# A nanobody against a DUF721 domain-containing protein

The starting design is a nanobody modelled against a mostly helical patch on a bacterial DUF721 domain-containing protein, which it meets with its CDR3 and CDR1 loops. All structures and binding effects here are computed estimates, untested by experiment.

Target: MNERMKNWQVVEKWAEIVGDRIAEHTRATGVDSKNLFVEVDNPMWQSQLFLMKESIIKKIKKYSVNIKDIKFHIASSSRSSEEHV

Starting nanobody: QVQLVETGGGLVQTGGSLRLSCKASGRTFNIEGMGWFRQAPGKERDFVAKISWSSGSTTYADSVKGRFTISRDNASNMVYLLMNNLKPEDTAVYYCAAGNLDLPNPERPELWSYWGQGTQVTVSS

In silico complex, binder last:
Amino acid sequence: MNERMKNWQVVEKWAEIVGDRIAEHTRATGVDSKNLFVEVDNPMWQSQLFLMKESIIKKIKKYSVNIKDIKFHIASSSRSSEEHV
Amino acid sequence: QVQLVETGGGLVQTGGSLRLSCKASGRTFNIEGMGWFRQAPGKERDFVAKISWSSGSTTYADSVKGRFTISRDNASNMVYLLMNNLKPEDTAVYYCAAGNLDLPNPERPELWSYWGQGTQVTVSS
Repeated sequence: MNERMKNWQVVEKWAEIVGDRIAEHTRATGVDSKNLFVEVDNPMWQSQLFLMKESIIKKIKKYSVNIKDIKFHIASSSRSSEEHV
Repeated sequence: QVQLVETGGGLVQTGGSLRLSCKASGRTFNIEGMGWFRQAPGKERDFVAKISWSSGSTTYADSVKGRFTISRDNASNMVYLLMNNLKPEDTAVYYCAAGNLDLPNPERPELWSYWGQGTQVTVSS
């Protein structure tokens, strides 16, 4: 399996990697050569997931050795989002 | 697809001991952590103890350190909680939990994917 296919396997297997509870609040959206991109539905979950980053990467290495980091972003289409000036 | 079943709850006197057991079944291949929580009437579900599946390392809530011991049996997919020197404050429903990650923040019940039905522990004064 080539590098690009192994990296995309992580995106497809996201719920299996992190479990159903975490997957309810997250979505793996894409991957580049070294980063996994994950949308998160609120800031409280983003904070918890940031603390868990090393644990998630350790498990990701069972699928791809190339991914070294995870970028967590709040989903911009969330109904709970508010903008303040 | 993991089922957890707790056993070993009951009534015990202050200062007594009890051992809880949790059997994991189903697709346990992906489990990286198991632990125990407890919930007293009118209170939130509180972390008690965690054991890492791969390393065997353990974490305890401060309120149970030195009194409770979490352990595992790899061959039987069992996790145990040995509770010594029990106090009335330990009275609660005890829940077994499991997750796909070895959590650095195990005290957060919302991060755990699988839960048992709970077993009642009552410590009389």

Numbering runs sequentially along each chain, not by an antibody scheme. The nanobody's CDR3 stretches from target E16–G19, across S55 and K59, to W45, Q48 and M52, while CDR1 meets target E16, K59 and K62. Every swap is in the nanobody, and each variant is compared with the reference, the best design so far.

## CDR1 and CDR3 around target K59

N30 and N100 both touch target E16 and hydrogen-bond to K59 through their backbones. P104 and N105 lie against target M52, and N105 bonds to Q48. Does combining N30A, N100I, P104M and N105T tend to improve or spoil binding?

Prediction: It tends to spoil it badly, leaving no reliable pose. Isoleucine cannot make N100's side-chain hydrogen bond to the target E16 backbone, which may matter, but the four swaps cannot be separated.

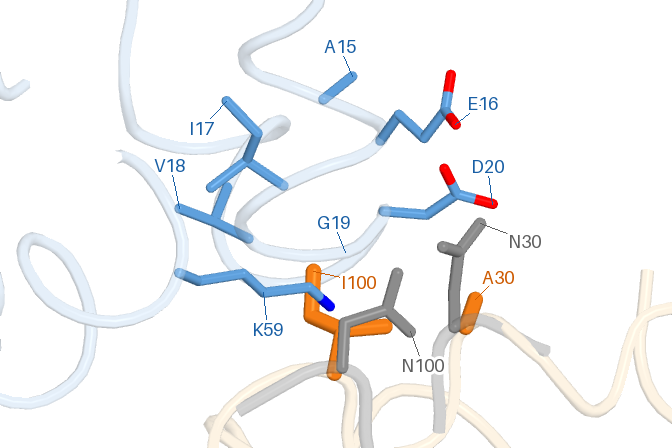
N100I and N30A laid onto the reference pose near target E16 and K59, with old side chains gray, new ones orange and target residues blue. Throughout, dashed lines are the polar contacts of just the one model drawn; the discussion ignores those that don't recur across predictions.

E110 only grazes target R21 and W45. What happens to binding with E110P?

Prediction: Binding decreases sharply, and the model cannot place the nanobody with confidence. Such faint contacts do not explain this; proline may constrain the loop awkwardly among its present neighbours.

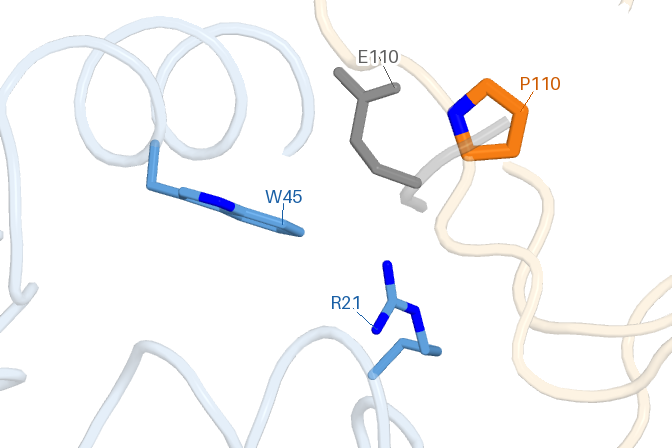
E110P laid onto the reference pose beside target R21 and W45.

N30 meets target E16 and K59, D102's backbone bonds to target S55, and L103 rests on target M52. Do N30D, D102Y and L103V together compromise binding?

Prediction: Yes, severely, and no dependable pose emerges. An acid beside target E16 or a shorter side chain at M52 could be responsible.

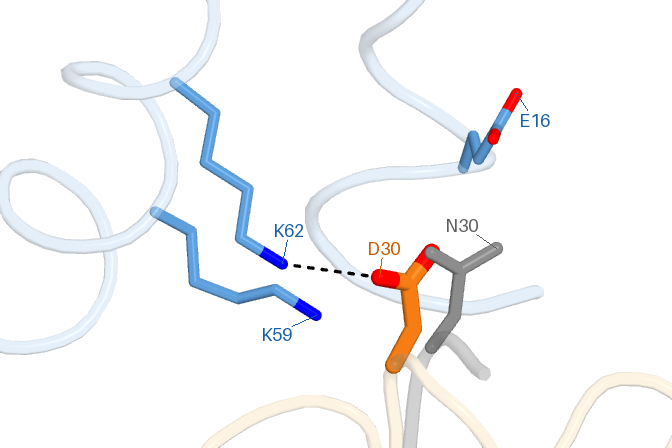
N30D with target E16, K59 and K62.

N30 and D102 make those same contacts, while G99 and P109 have no lasting ones. How do N30S, G99T, D102E and P109E affect the favourability of binding?

Prediction: It goes up, and this variant becomes the reference. S30 and E102 keep the backbone bonds to target K59 and S55, T99 stays clear, and E109 brushes target R21. Elsewhere, F29 gains contact with target E16 and S113 with G19 and R21, while L103 loosens from M52. The gain may come from a reseating of the loops.

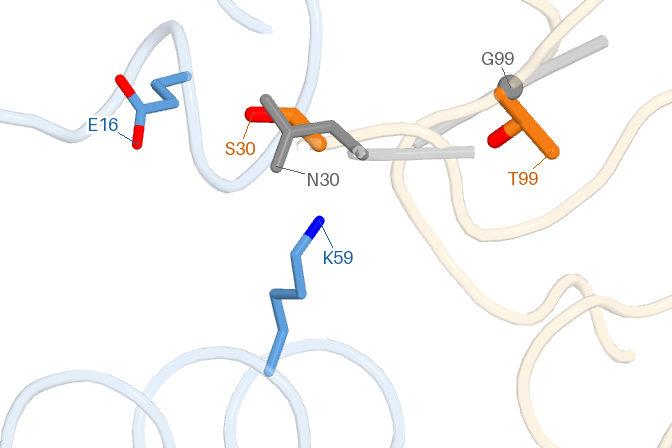
N30S and G99T with target E16 and K59.

## The target's E16–R21 stretch and the W45 patch

F29 leans on target E16, N100 bonds to that residue's backbone, and S113 bonds to the backbone of target D20 and R21. Would F29H, N100S and S113K raise or lower binding?

Prediction: Lower it greatly, with no trustworthy pose. Serine may be too short to replace N100, and lysine may crowd the target backbone or repel R21.

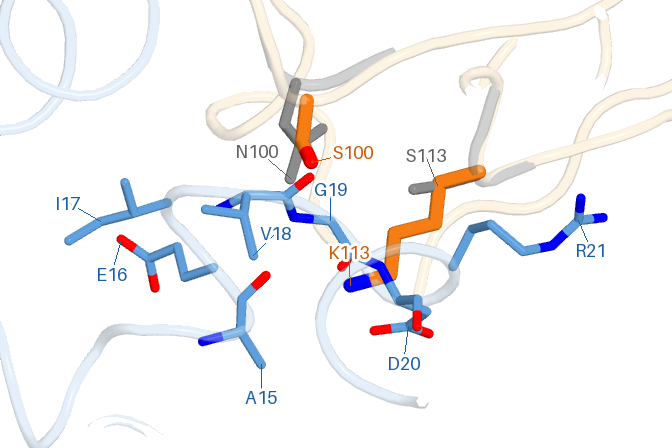
S113K and N100S laid onto the reference pose along target E16–R21.

N100 touches target E16, V18, G19 and K59. N105 and R108 skim target Q48, and E110 skims target R21 and W45. Will a variant with N100R, N105T, R108G and E110D bind worse?

Prediction: Yes, much worse, and its placement is uncertain. Suspicion falls on N100R, which puts a long cation near target K59 in place of a well-connected residue, though it is not tested alone.

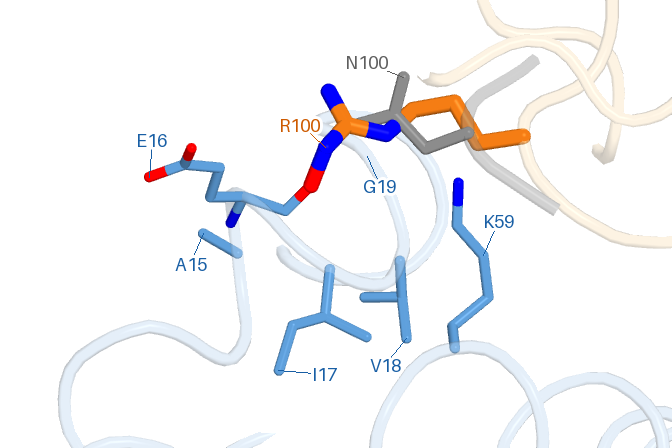
N100R with target E16, G19 and K59.

R27 forms a salt bridge with target E16, E110 grazes target R21 and W45, and L111 sits against target W45, Q48 and M52. Do R27K, E110P and L111G tend to improve or spoil binding?

Prediction: They tend to improve it, and all three join the reference. K27 loses the bridge and G111 hardly reaches the target, but P110 now rests on target W45 and Q48. E102 gains contact with target K58, L101 trades target V18 for S55, and E109's backbone bonds to target R21. Q1's bond to target D20 and P104's contact with M52 disappear.

E110P alone was very unfavourable in the starting design. Plausibly, glycine next door supplies the room and flexibility that proline needs, although the rest of the background has changed too.

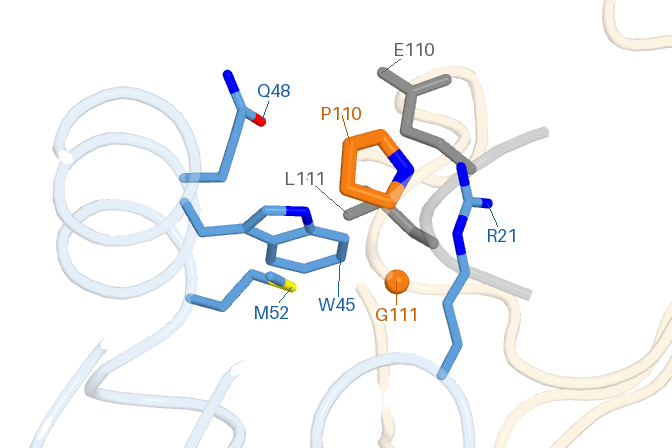
E110P and L111G with target R21, W45, Q48 and M52.

L101 nestles against target S55, I56 and K59, and P104 brushes S55. P110 covers target W45 and Q48, and Y114 meets target G19 and D20. What happens with L101F, P104H, P110E and Y114K?

Prediction: Binding decreases steeply, with no settled pose. Phenylalanine may overfill the leucine's site, and removing the rings at 110 and 114 could cost packing.

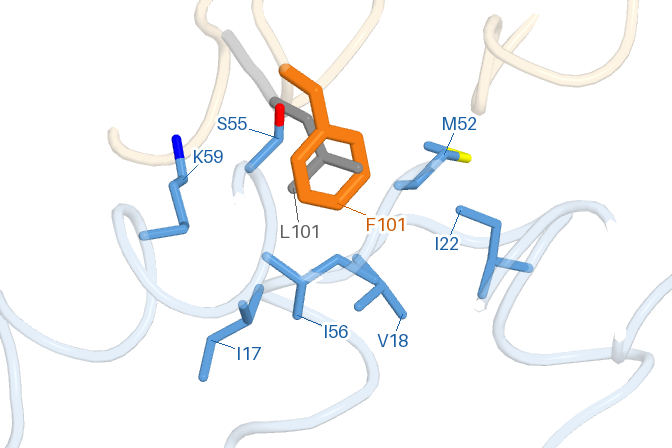
L101F with target S55, I56 and K59.

E32 touches target K59 and pairs with K62, P104 brushes target S55, and S113 and Y114 bond to the backbone of target R21 and D20, respectively. Do E32L, P104N, S113W and Y114F compromise binding?

Prediction: Yes, heavily; no convincing complex forms. Leucine cannot make the salt bridge, and tryptophan probably needs more room than position 113 offers.

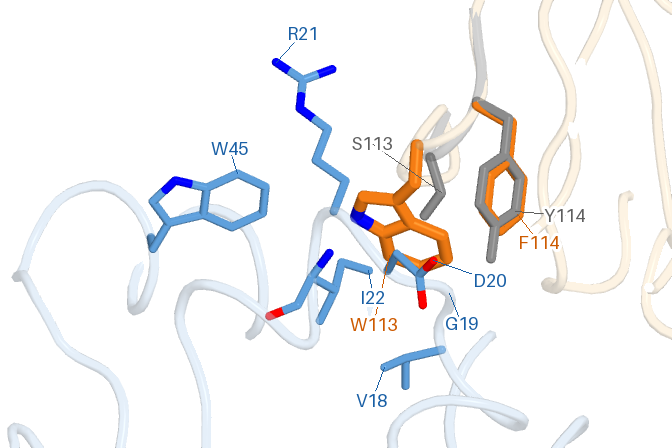
S113W and Y114F laid onto the reference pose beside target G19, D20 and R21.

## CDR3 along target M52 and S55

G111 makes only faint contact with target M52. How does G111Q affect the favourability of binding?

Prediction: It goes down. Q111 does settle against target M52, and R108 against L51, but S113 loses its contact and hydrogen bond with target R21. A side chain here seems to shift the loop at the expense of a more useful interaction.

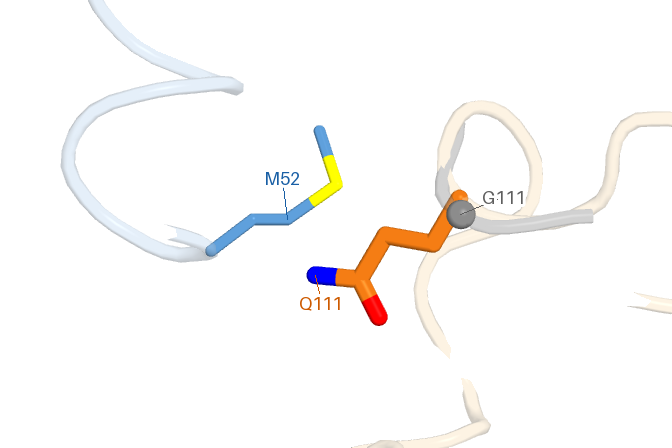
G111Q with target M52.

S30's backbone bonds to target K59, and E102 bonds to target S55 and forms a salt bridge with K58. P104 and G111 graze target S55 and M52, respectively. Would S30N, E102D, P104K and G111L raise or lower binding?

Prediction: Lower it, by a wide margin. N30 adds a bond to the target E16 backbone, L111 contacts target I22, W45 and M52, and L103 regains M52. However, the shorter D102 loses target K58, K104 finds no steady partner, L101 leaves target S55 and K59, and F29 leaves E16. Added hydrophobic contact apparently cannot offset these losses.

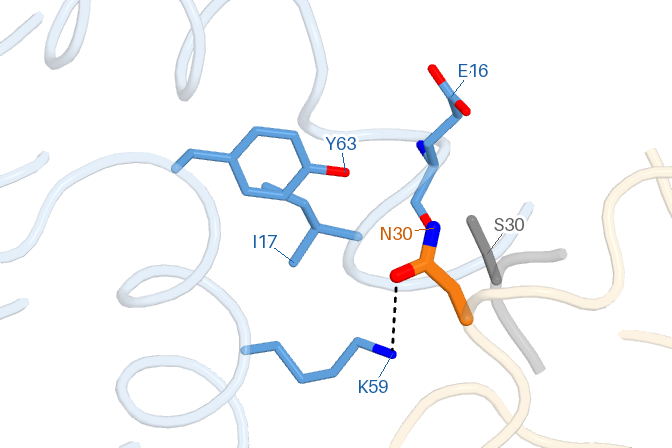
S30N with target E16, K59 and Y63.

L101 fits against target S55, I56 and K59, while S113 and Y114 line target G19–R21. Will a variant with L101M, S113T and Y114F bind worse?

Prediction: Yes, far worse, without a reliable pose. The swaps look conservative, but the leucine's shape, the serine's small size or the tyrosine's hydroxyl may be hard to replace.

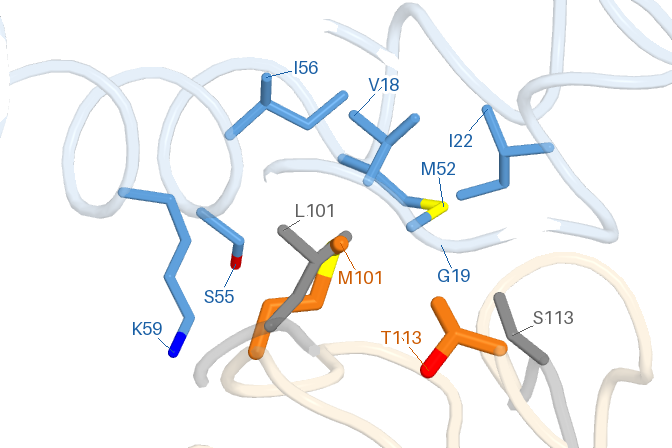
L101M and S113T with target G19, S55, I56 and K59.

L103 lightly touches target M52 and S55. Does L103T tend to improve or spoil binding?

Prediction: It tends to spoil it considerably. T103 still grazes target M52, but the E32 bridge to target K62, L101's contact with target K59 and E109's bond to target R21 all vanish. These scattered losses suggest that leucine supports the loop's shape.

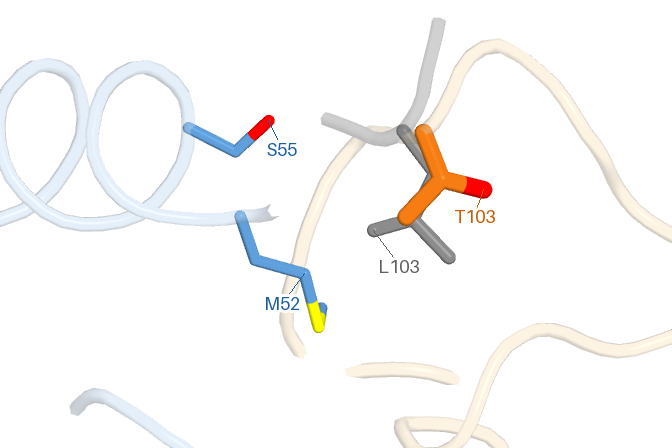
L103T with target M52 and S55.

P104 just brushes target S55. What happens to binding with P104T?

Prediction: Binding increases, and this variant becomes the reference. T104 touches target S55 just as lightly, so contacts do not explain the gain. Removing proline's constraint may let the loop relax.

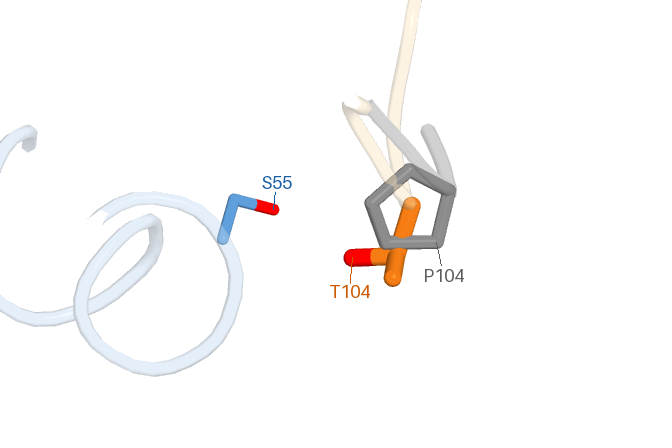
P104T with target S55.

## CDR1 and the flanks of CDR3

F29 lies against target E16. Does F29S compromise binding?

Prediction: No, binding is essentially intact. S29 makes no steady contact, suggesting that the ring contributes little. With no gain, the reference keeps F29.

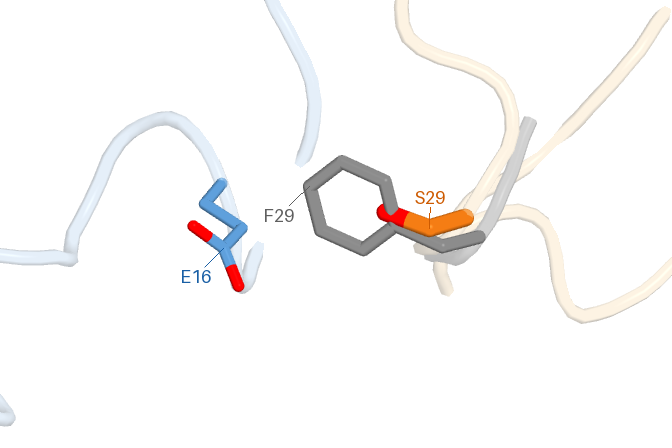
F29S with target E16.

E32 meets target K59 and K62, while L103, R108 and G111 skim the target helix between Q48 and S55. How do E32F, L103Y, R108G and G111S affect the favourability of binding?

Prediction: It goes down a long way, and the pose is unresolved. Removing the acid that pairs with target K62 may contribute, as may changing 103 and 111, both sensitive to single swaps.

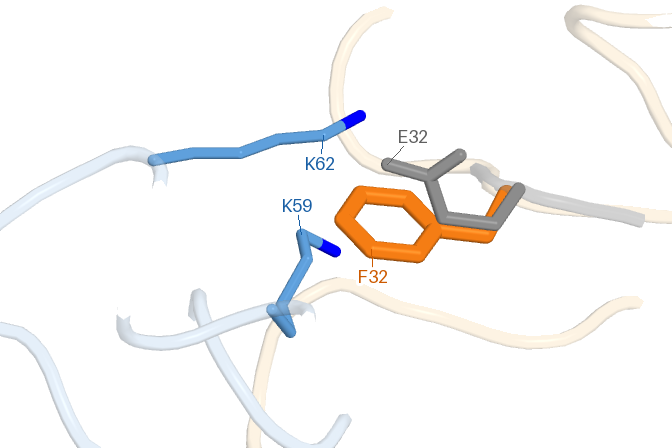
E32F laid onto the reference pose near target K59 and K62.

S113 touches target G19 and R21 and bonds to the backbone of D20 and R21. Would S113D raise or lower binding?

Prediction: Lower it drastically, with no credible pose. Despite target R21's positive charge, aspartate probably suits this tight backbone site poorly and may repel target D20.

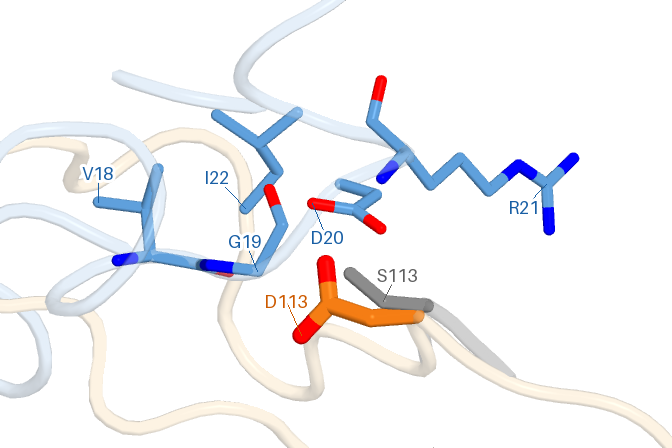
S113D laid onto the reference pose beside target G19, D20 and R21.

F29 touches target E16, T99 has no steady partner, L103 grazes target M52 and S55, and W112 grazes target R21. Will a variant with F29S, T99I, L103V and W112Y bind worse?

Prediction: Yes, much worse, with no dependable placement. F29S was neutral alone, which points toward the other swaps. Valine at 103 may disturb the loop as threonine seemed to.

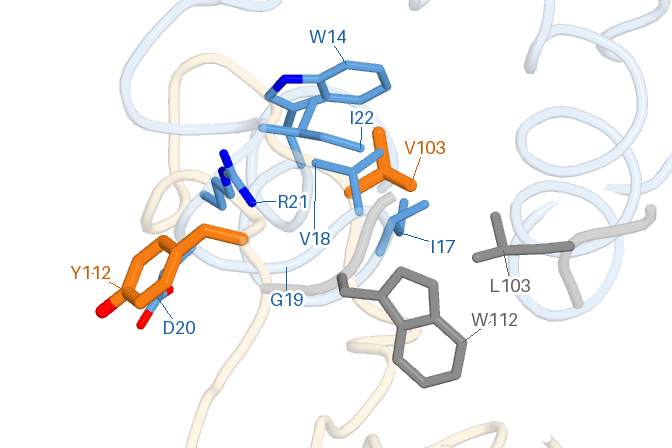
L103V and W112Y with target W14 and I17–I22.

## What this target wants from a binder

The best design is the P104T variant, which carries R27K, N30S, G99T, D102E, P104T, P109E, E110P and L111G. It is predicted to bind far better than the start, with a confidently modelled interface.

Final nanobody: QVQLVETGGGLVQTGGSLRLSCKASGKTFSIEGMGWFRQAPGKERDFVAKISWSSGSTTYADSVKGRFTISRDNASNMVYLLMNNLKPEDTAVYYCAATNLELTNPEREPGWSYWGQGTQVTVSS

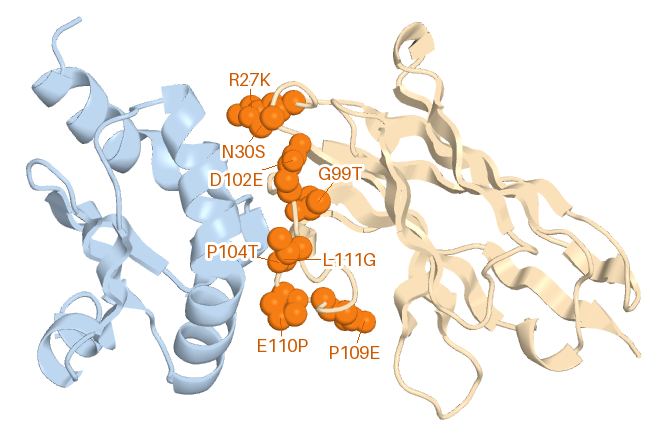
The final complex, with the target pale blue, the nanobody pale orange and side chains that differ from the start as orange spheres.

The predictions favor compact polar residues along the target's exposed backbone: N100 at target E16, and S113 at target D20 and R21, with Y114 alongside. They favor acids facing the target's lysines, E32 for K62 and E102 for K58, while the backbones of S30 and N100 hold target K59. Nonpolar contact comes from L101 against target I56 and from P110, next to G111, against target W45. Several of these preferences rest on combined swaps and are tentative.

Single swaps support keeping leucine at 103, glycine at 111, serine at 113 and threonine at 104, whereas F29 appears dispensable. Framework R45 remains near the like-charged target R21, a possible liability that no variant tests. The predictions argue against bulk or charge at 113, a polar branched residue at 103, and adding contact with target M52 at the cost of the hold on R21 or K59.